The surface this binder covers is a patchwork: a loop near the start of the target's chain, the helix that follows it, a second loop beside a short strand, and parts of the chain's far end. The target is the Mor transcription activator domain-containing protein from Acetobacter, and Mor-type proteins are DNA-binding activators of transcription. The binder is a 63-residue minibinder. Everything said here about structure or binding, outcomes included, comes from computed predictions and not from measurement.

Target sequence: MQPPLSIAWLVDAVGEDAALEFIDGNAGRRLKIPRTADGSQLVELYGMALAQALVDRNYGNDDYQVPLVRGWRAHMLAKRGCCNNEIATRLGTSWRNVQKLLKQAPVDRSRRDRHPAGQLDIFSL

Starting binder sequence: HPSSPELARMLRIATRELERLARRNPRARRRLDRIARRVDNSPYYRRYLREMIDLKEELERAQ

The predicted pose of the binder on its target:
């Protein structure tokens, strides 16, 4: 399953499980990102790899707004065996909306595999 | 004109290219984040791809 564009960089850096844990705990919050990862609360809470990924993103003096990404989180939680009521609670949404989120198709990974030669610079279009 | 799945693929490729170009540029990073969040929440992929292309051109002019 392809992650949403707003968090693809995080998933690439630390993997789906670490990204899900961080986002599920912080979704919708604004976080101050320290200048260095070493010695930070982020390392203490989530380990060096996640903390360094956030530091490397370099938001300057601005806070990082953690996206909700409810569609992706719903699918990941369902894959882990969470029922719709538990998913709705974790996402902060209704059971009916969880049904809608789970009906949305994730990006098809097999189609990506079928276009290796088509991965050209799209800015030349 | 490309289909919606093709546009989604192009948006993902463009996002990764812009992440490299916007390294150490917080203003450009914020602009890219805003576009990526809009892609995640709405189907106007052609419009957002154009916004990403505009951002790339702005970054290239600044170099």

On the target, the first loop runs from Q2 to S6 and offers the greasy side chain of L5 along with exposed backbone. D12, on the helix behind it, carries a negative charge, and R57 a positive one. The second loop, Y59 to N61, leads towards the strand residues Y64 to V66.

The starting binder met this surface mainly with its first two helices. On helix 1, R12 reached Q2, P3 and L5, R16 formed a salt bridge with D12, and E19 formed one with R57. On helix 2, D33 also paired with R57, A36 and V39 lay against L5, R37 hydrogen-bonded to the backbone of Q65, and D40 hydrogen-bonded around L5 and S6. Each design below changed a few residues of the current lead, which at first was this starting binder.

## Design 1: R12→H, R29→M and N41→A

In the binder's helix 1, R12 hydrogen-bonded to Q2 and to the backbone of P3, and packed against Q2 and L5. In helix 2, R29 hydrogen-bonded to the backbone of R57 and packed on that residue, although both carry a positive charge. N41, also in helix 2, had no steady contact with the target.

With these changes in place, predicted binding rose, and the design became the current lead. H12 kept its packing and its bond to the P3 backbone but lost the hydrogen bond to Q2. M29 still packed on R57, and A41 touched nothing. Elsewhere, R30 lost its salt bridge with D62, while R24 gained packing on Y59. One plausible reason for the gain is that M29 no longer set a like charge beside R57, but the three changes were not separated.

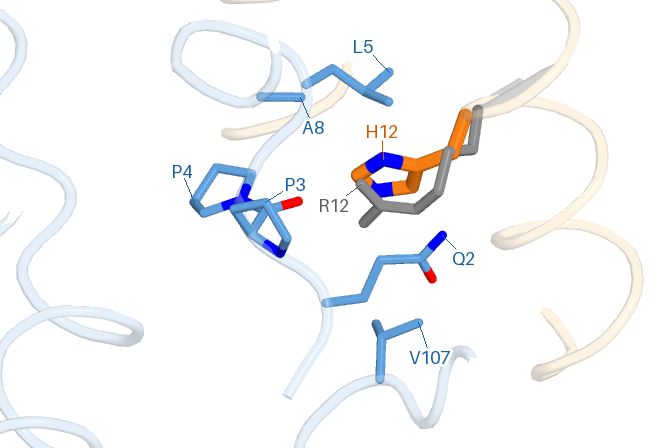
Close-up of R12→H, with the old side chain in gray, the new one in orange and the target's residues, including Q2, P3 and L5, in blue. Here and below, any dashes link polar atoms that lie close in one sampled model; the discussion ignores those that don't recur across predictions.

## Design 2: R9→F, E19→K and R37→Q

All three positions faced the target. R9, in helix 1, only grazed Q2 and R111. E19, further along that helix, packed on R57 and formed a salt bridge with it. R37, in helix 2, hydrogen-bonded to the backbone of Q65 and packed on P67.

The model expected this binder to be much less potent than the current lead, which stayed as it was. F9 found a greasy partner in L120, but K19 now sat near R57 with the same charge and packed on Y59 instead. Q37 kept P67 and lost the bond to Q65. The salt bridge between the binder's R16 and the target's D12 also vanished as the pose shifted. Replacing attraction with repulsion at R57 probably contributed, though the other two changes may have as well.

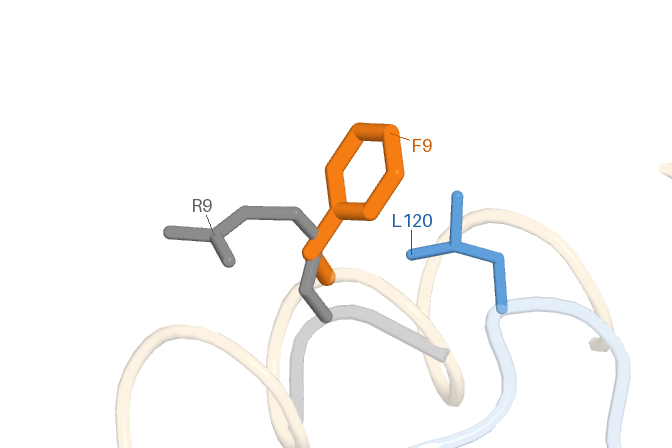
Close-up of R9→F near the target's L120, with the old binder laid onto the new pose.

## Design 3: R24→Q and P26→V

These residues sit where the binder's first loop runs into helix 2. R24 packed on the target's Y59, and P26 packed on Y59 and G60.

On the matter of this pair, predicted binding suffered badly, and the current lead was kept. The model could not place the variant reliably, so there are no new contacts to read. Both changes fell on the patch that met Y59, but nothing here shows which one mattered or why the drop was so large.

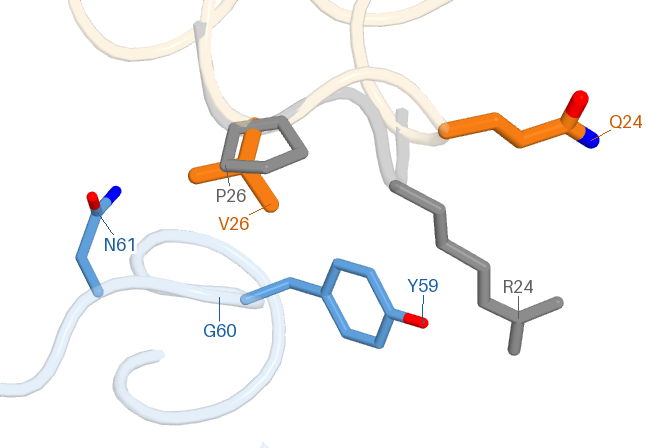
Close-up of R24→Q and P26→V beside the target's Y59, G60 and N61, with the variant laid onto the earlier design's pose.

## Design 4: L11→G, E19→S and A36→E

L11, in helix 1, packed on the target's L5. E19 held R57 through packing and a salt bridge. A36, in helix 2, was a small residue lying against L5 and S6.

This variant was predicted to associate far less readily than the current lead, so it was not carried forward. Again no trustworthy placement emerged, and the new side chains cannot be assigned contacts. The chemistry suggests a likely cause: the changes removed a greasy side chain from L5, removed a negative charge from R57, and put a charged residue where a small one had met L5. Their shares cannot be told apart.

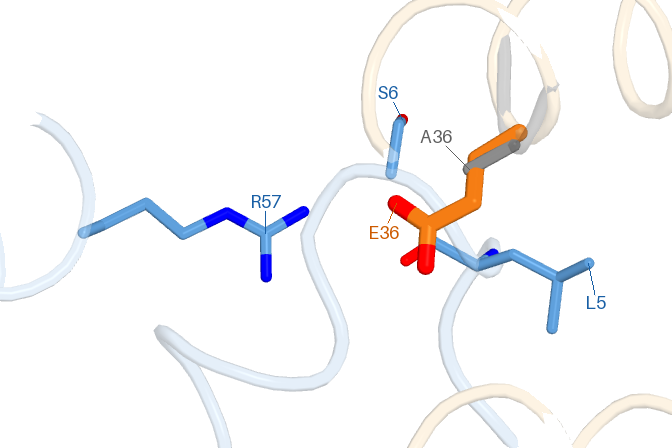
Close-up of A36→E near the target's L5, S6 and R57, with the variant laid onto the earlier design's pose.

## Design 5: L11→Y and K56→H

L11 was again the helix 1 residue resting on L5. K56, in helix 3, packed on F123 near the end of the target's chain.

The changes were expected to make the binder less potent, and the current lead stood. Y11 still packed on L5 and H56 still packed on F123, but the pose shifted and the binder's I53 lost its own contact with F123. Tyrosine is larger and more polar than leucine, so it may have suited the spot beside L5 less well. That remains tentative, because K56 changed too.

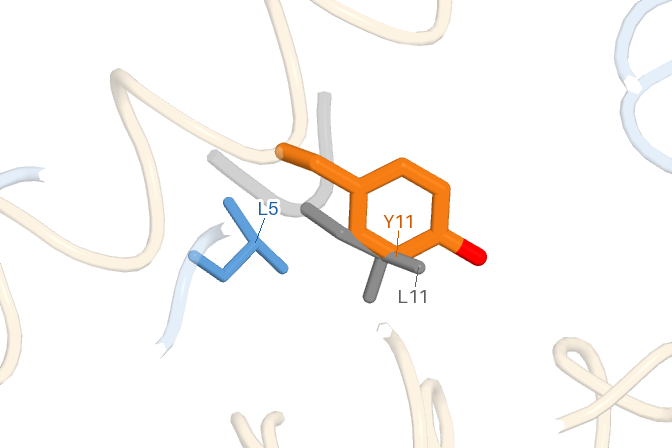
Close-up of L11→Y beside the target's L5.

## Design 6: A14→L and L32→V

A14, in helix 1, packed on the target's I122 and F123. L32, in helix 2, had no steady contact with the target.

Predicted binding improved, and this design became the current lead. Neither L14 nor V32 settled against the target, and the binder as a whole took up a different pose. The direct contacts therefore do not explain the gain.

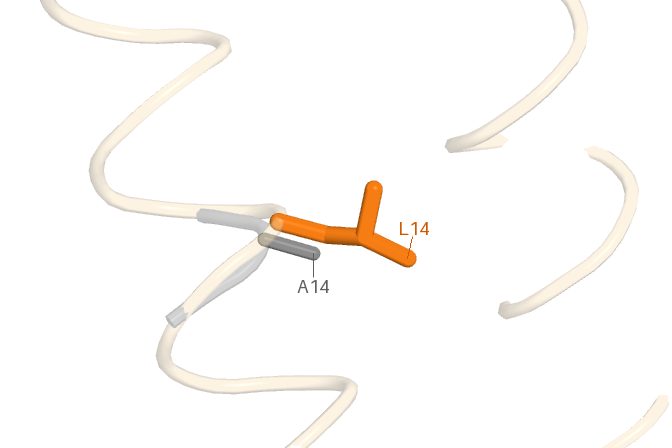
Close-up of A14→L, with the old binder laid onto the new pose and no target residue close enough to be drawn.

## Design 7: P26→G and I53→E

P26, at the start of helix 2, packed on Y59 and G60. I53, in helix 3, had no steady contact in this lead.

With the two changes in place, predicted binding fell, and the current lead was retained. G26 only skimmed N58, Y59 and G60, and E53 touched nothing. Around them, R24 lost Y59, H12 lost Q2, and R30 gave up its hydrogen bond to N61 while gaining packing on D62. Glycine has no side chain to pack with, which may have loosened the hold on this loop, but the effect of position 26 was not isolated.

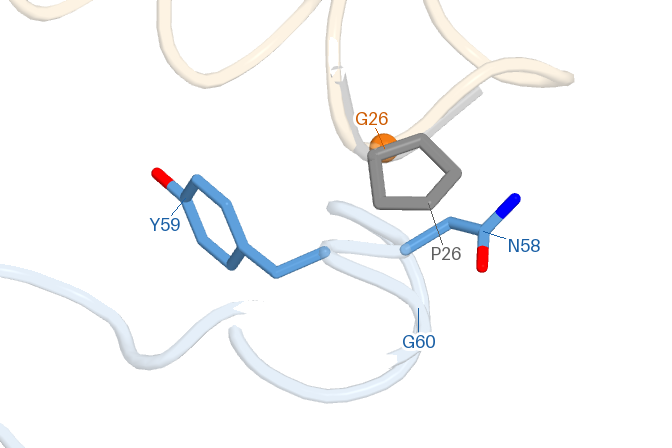
Close-up of P26→G beside the target's N58, Y59 and G60, with the old binder laid onto the new pose.

## Design 8: A8→L and V39→A

A8, in helix 1, only brushed the target's Q2. V39, in helix 2, packed on L5, and its backbone hydrogen-bonded to R109.

The model rated this binder more potent than the current lead, and it took over that place. L8 lightly met V107, while A39 kept only a faint contact with L5. L11 now packed on L5, and two tyrosines, Y44 and Y45, lost their contacts with P116 and R109. The smaller A39 may have left L11 more room at L5, though L8 could have contributed too.

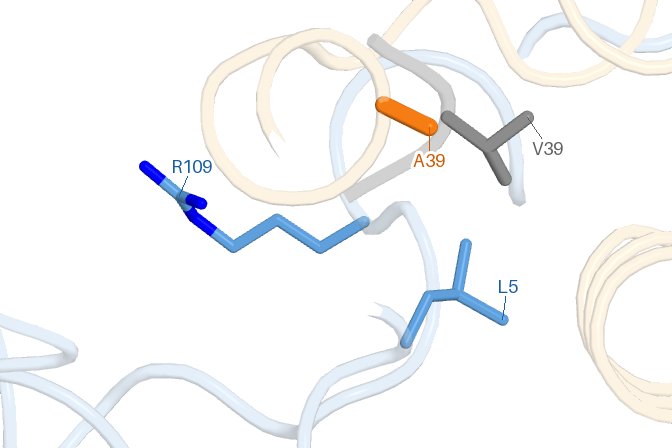
Close-up of V39→A near the target's L5 and R109.

## Design 9: L8→F, T15→Q and D33→A

L8 and T15, both in helix 1, lightly touched V107 and L5 respectively. D33, in helix 2, formed a salt bridge with R57.

This variant was predicted to associate less readily than the current lead, which was kept. The first two positions actually gained contacts: F8 packed on Q2, L5 and V107, and Q15 packed on L5 and hydrogen-bonded to its backbone. A33, however, barely reached R57, and E19 lost its packing there. Losing a negative charge opposite R57 may have outweighed the added contacts.

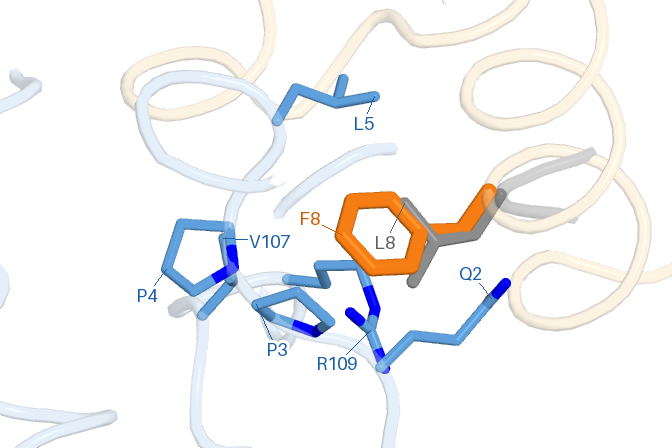
Close-up of L8→F near the target's Q2, L5 and V107, with the old binder laid onto the new pose.

## Design 10: S4→P, Y44→H and R46→F

None of these residues had a steady contact with the target. S4 is near the start of helix 1, Y44 is in the loop before helix 3, and R46 is at the beginning of that helix.

Predicted binding was essentially unaffected, and the current lead stayed in place. P4 came close to Q119 and F123, H44 brushed I122, and F46 packed on I122. Aromatic F46 found a greasy neighbor, but that contact brought no predicted advantage in this combination.

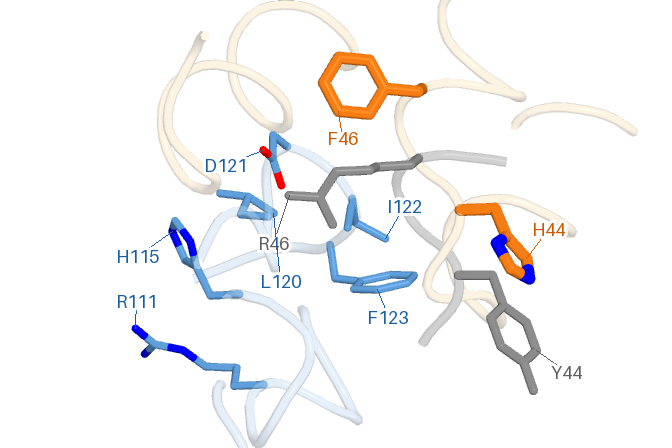
Close-up of Y44→H and R46→F near the target's I122, F123 and neighboring residues.

## Design 11: L7→I, R30→N and R50→I

R30, in helix 2, hydrogen-bonded to the target's N61 and packed on it. L7, in helix 1, and R50, in helix 3, made no steady contact.

The model expected about the same potency as before, so the current lead did not change. N30 kept the hydrogen bond to N61 but lost the packing, I7 grazed F123, and I50 packed on I122. Asparagine is shorter than arginine but still polar, which fits the surviving hydrogen bond.

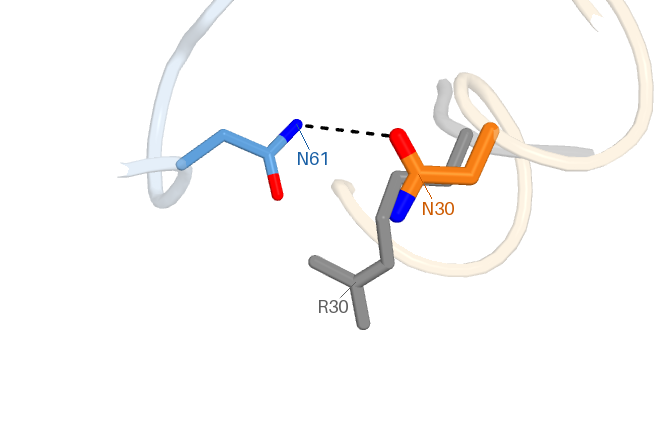
Close-up of R30→N beside the target's N61.

## Design 12: R27→K and E57→A

R27, in helix 2, and E57, in helix 3, both lacked steady contact with the target.

Predicted binding stayed level, and the lead was unchanged. K27 and A57 made no steady contact either. For residues that do not meet the target, a neutral result is unsurprising.

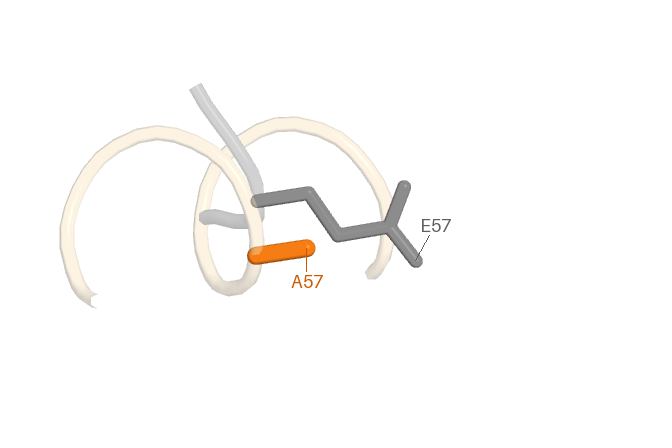
Close-up of E57→A, with no target residue close enough to be drawn.

## Design 13: R46→A and I53→E

Both residues belong to helix 3, and neither had a steady contact with the target.

The variant was predicted to associate about as readily as the current lead, which was kept. A46 and E53 remained without contacts, even though the pose shifted. E53 had also appeared in design 7, but in this newer background it carried no predicted cost alongside A46.

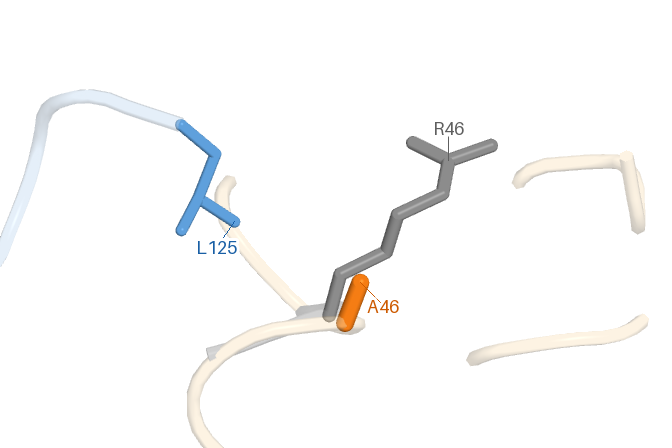
Close-up of R46→A near the target's L125, with the old binder laid onto the new pose.

## Design 14: P26→Q, Y44→E and R46→T

P26 packed on Y59 and G60. Y44 and R46, in and just after the loop that leads to helix 3, had no steady contact.

On the matter of these changes, predicted binding suffered heavily, and the current lead remained. Q26 kept Y59 but lost G60, while E44 and T46 touched nothing. R24 also came away from Y59, R30 no longer packed on N61, and H12 lost Q2. The weaker grip on the Y59 loop may account for part of the drop, but the three changes were not tested apart.

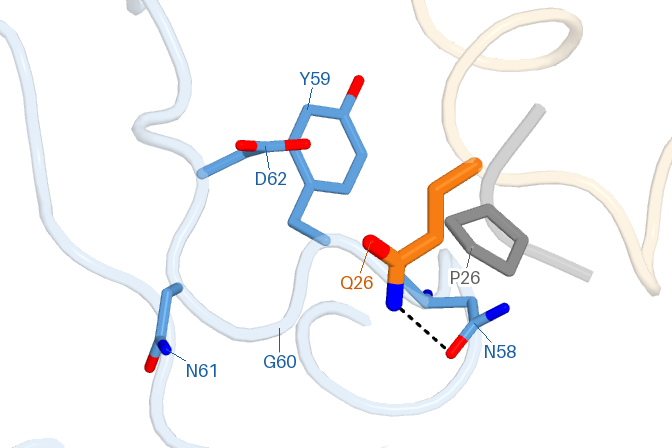
Close-up of P26→Q near the target's Y59, G60 and N61.

## Design 15: D40→A and P43→I

D40, near the end of helix 2, packed on P4 and L5 and hydrogen-bonded to S6 and to the backbone of L5 and S6. P43, in the following loop, only grazed S110 and R111.

The model judged this binder much less potent, and the current lead was not replaced. No dependable placement was found, so the new contacts are unknown. Alanine's side chain cannot form the hydrogen bonds that D40 made, which is a likely reason, although P43 changed at the same time.

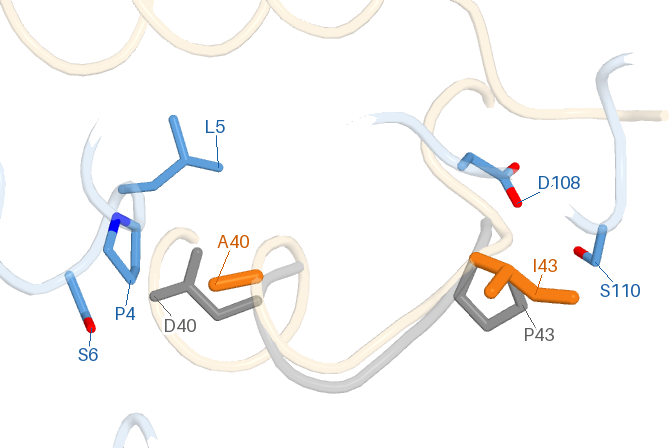
Close-up of D40→A and P43→I near the target's P4, L5, S6 and S110, with the variant laid onto the earlier design's pose.

## Design 16: L11→V, M29→L and A36→V

L11 packed on L5, M29 on R57, and A36 on L5 and S6. All three replacements were greasy as well.

Even so, predicted binding fell sharply, and the lead stayed as it was. V11 and V36 kept their partners, and L29 touched Y59 as well as R57. R30 exchanged N61 for a salt bridge with D62. These contacts do not explain so large a loss. A poorer fit from the altered side chain sizes is possible, but it is only a guess.

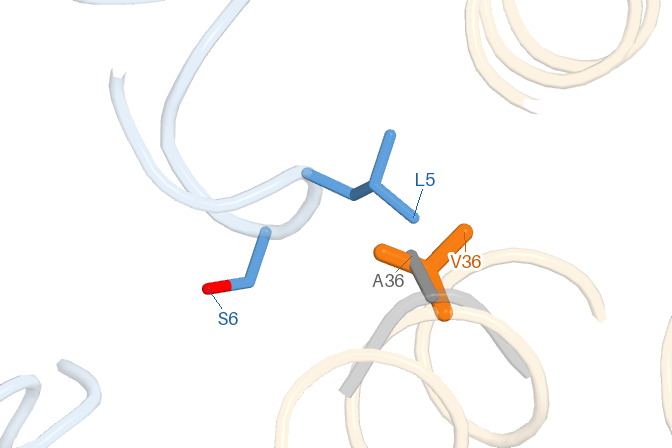
Close-up of A36→V beside the target's L5 and S6, with the old binder laid onto the new pose.

## Design 17: T15→V and P26→G

T15, in helix 1, barely met L5. P26 packed on Y59 and G60.

With both changes in place, predicted binding held level, and the current lead was kept. V15 packed on L5, and G26 traded its packing for a hydrogen bond between its backbone and that of Y59. The greasy contact made by V15 may have offset what was lost at position 26, which would also fit the poorer showing of G26 in design 7.

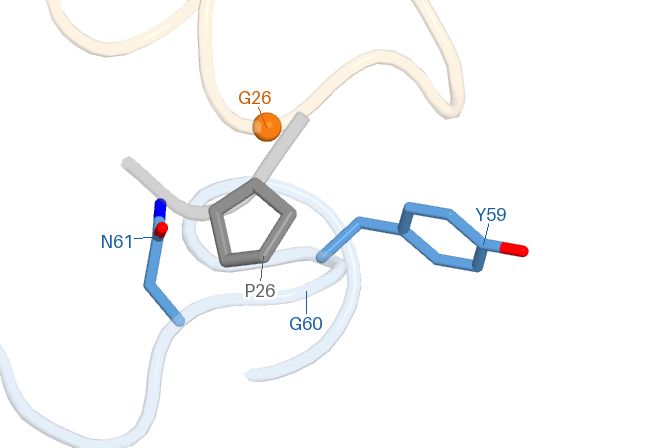
Close-up of P26→G near the target's Y59, G60 and N61.

## The best design

The best design overall was the lead established by design 8. It carries R12→H, R29→M, N41→A, A14→L, L32→V, A8→L and V39→A, and is predicted to bind far better than the starting binder.

Final binder sequence: HPSSPELLRMLHILTRELERLARRNPRAMRRVDRIARRADASPYYRRYLREMIDLKEELERAQ

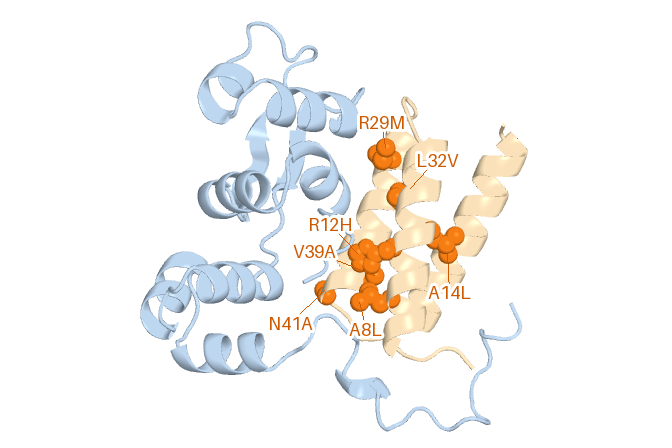
The whole final complex, with the target in pale blue, the binder in pale orange and the side chains that differ from the start as orange spheres.

## What this target wants from a binder

The predictions favor a binder that holds three places at once. At the target's first loop, they favor leucine at position 11 and a small alanine at 36, both against L5. Every replacement tried at either position came in a design that ranked lower, though always with other changes. H12 adds contacts with Q2, P3 and L5, while D40 supplies hydrogen bonds around L5 and S6 that alanine cannot replace.

At the charged patch, acids suit R57. E19 and D33 both pair with it, and designs that replaced either one fared worse, again in company. M29 lies against R57 without adding a like charge, and R16 answers the negative charge of D12.

At the second loop, R24 and P26 pack around Y59, and position 30 seems to want a polar side chain that can reach N61, a role either arginine or asparagine can fill. P26 looks useful but not indispensable, since glycine held level in one combination. R37, which bonds to the backbone of Q65, is best kept, though its own effect was never isolated.

Positions 27, 46, 50 and 57 look more tolerant, as each accepted at least one change without a predicted loss. Added greasy contacts with I122 brought no clear benefit. The main things to avoid are positive charge facing R57, loss of the hydrogen bonds near S6, and the assumption that more contacts must mean a better binder.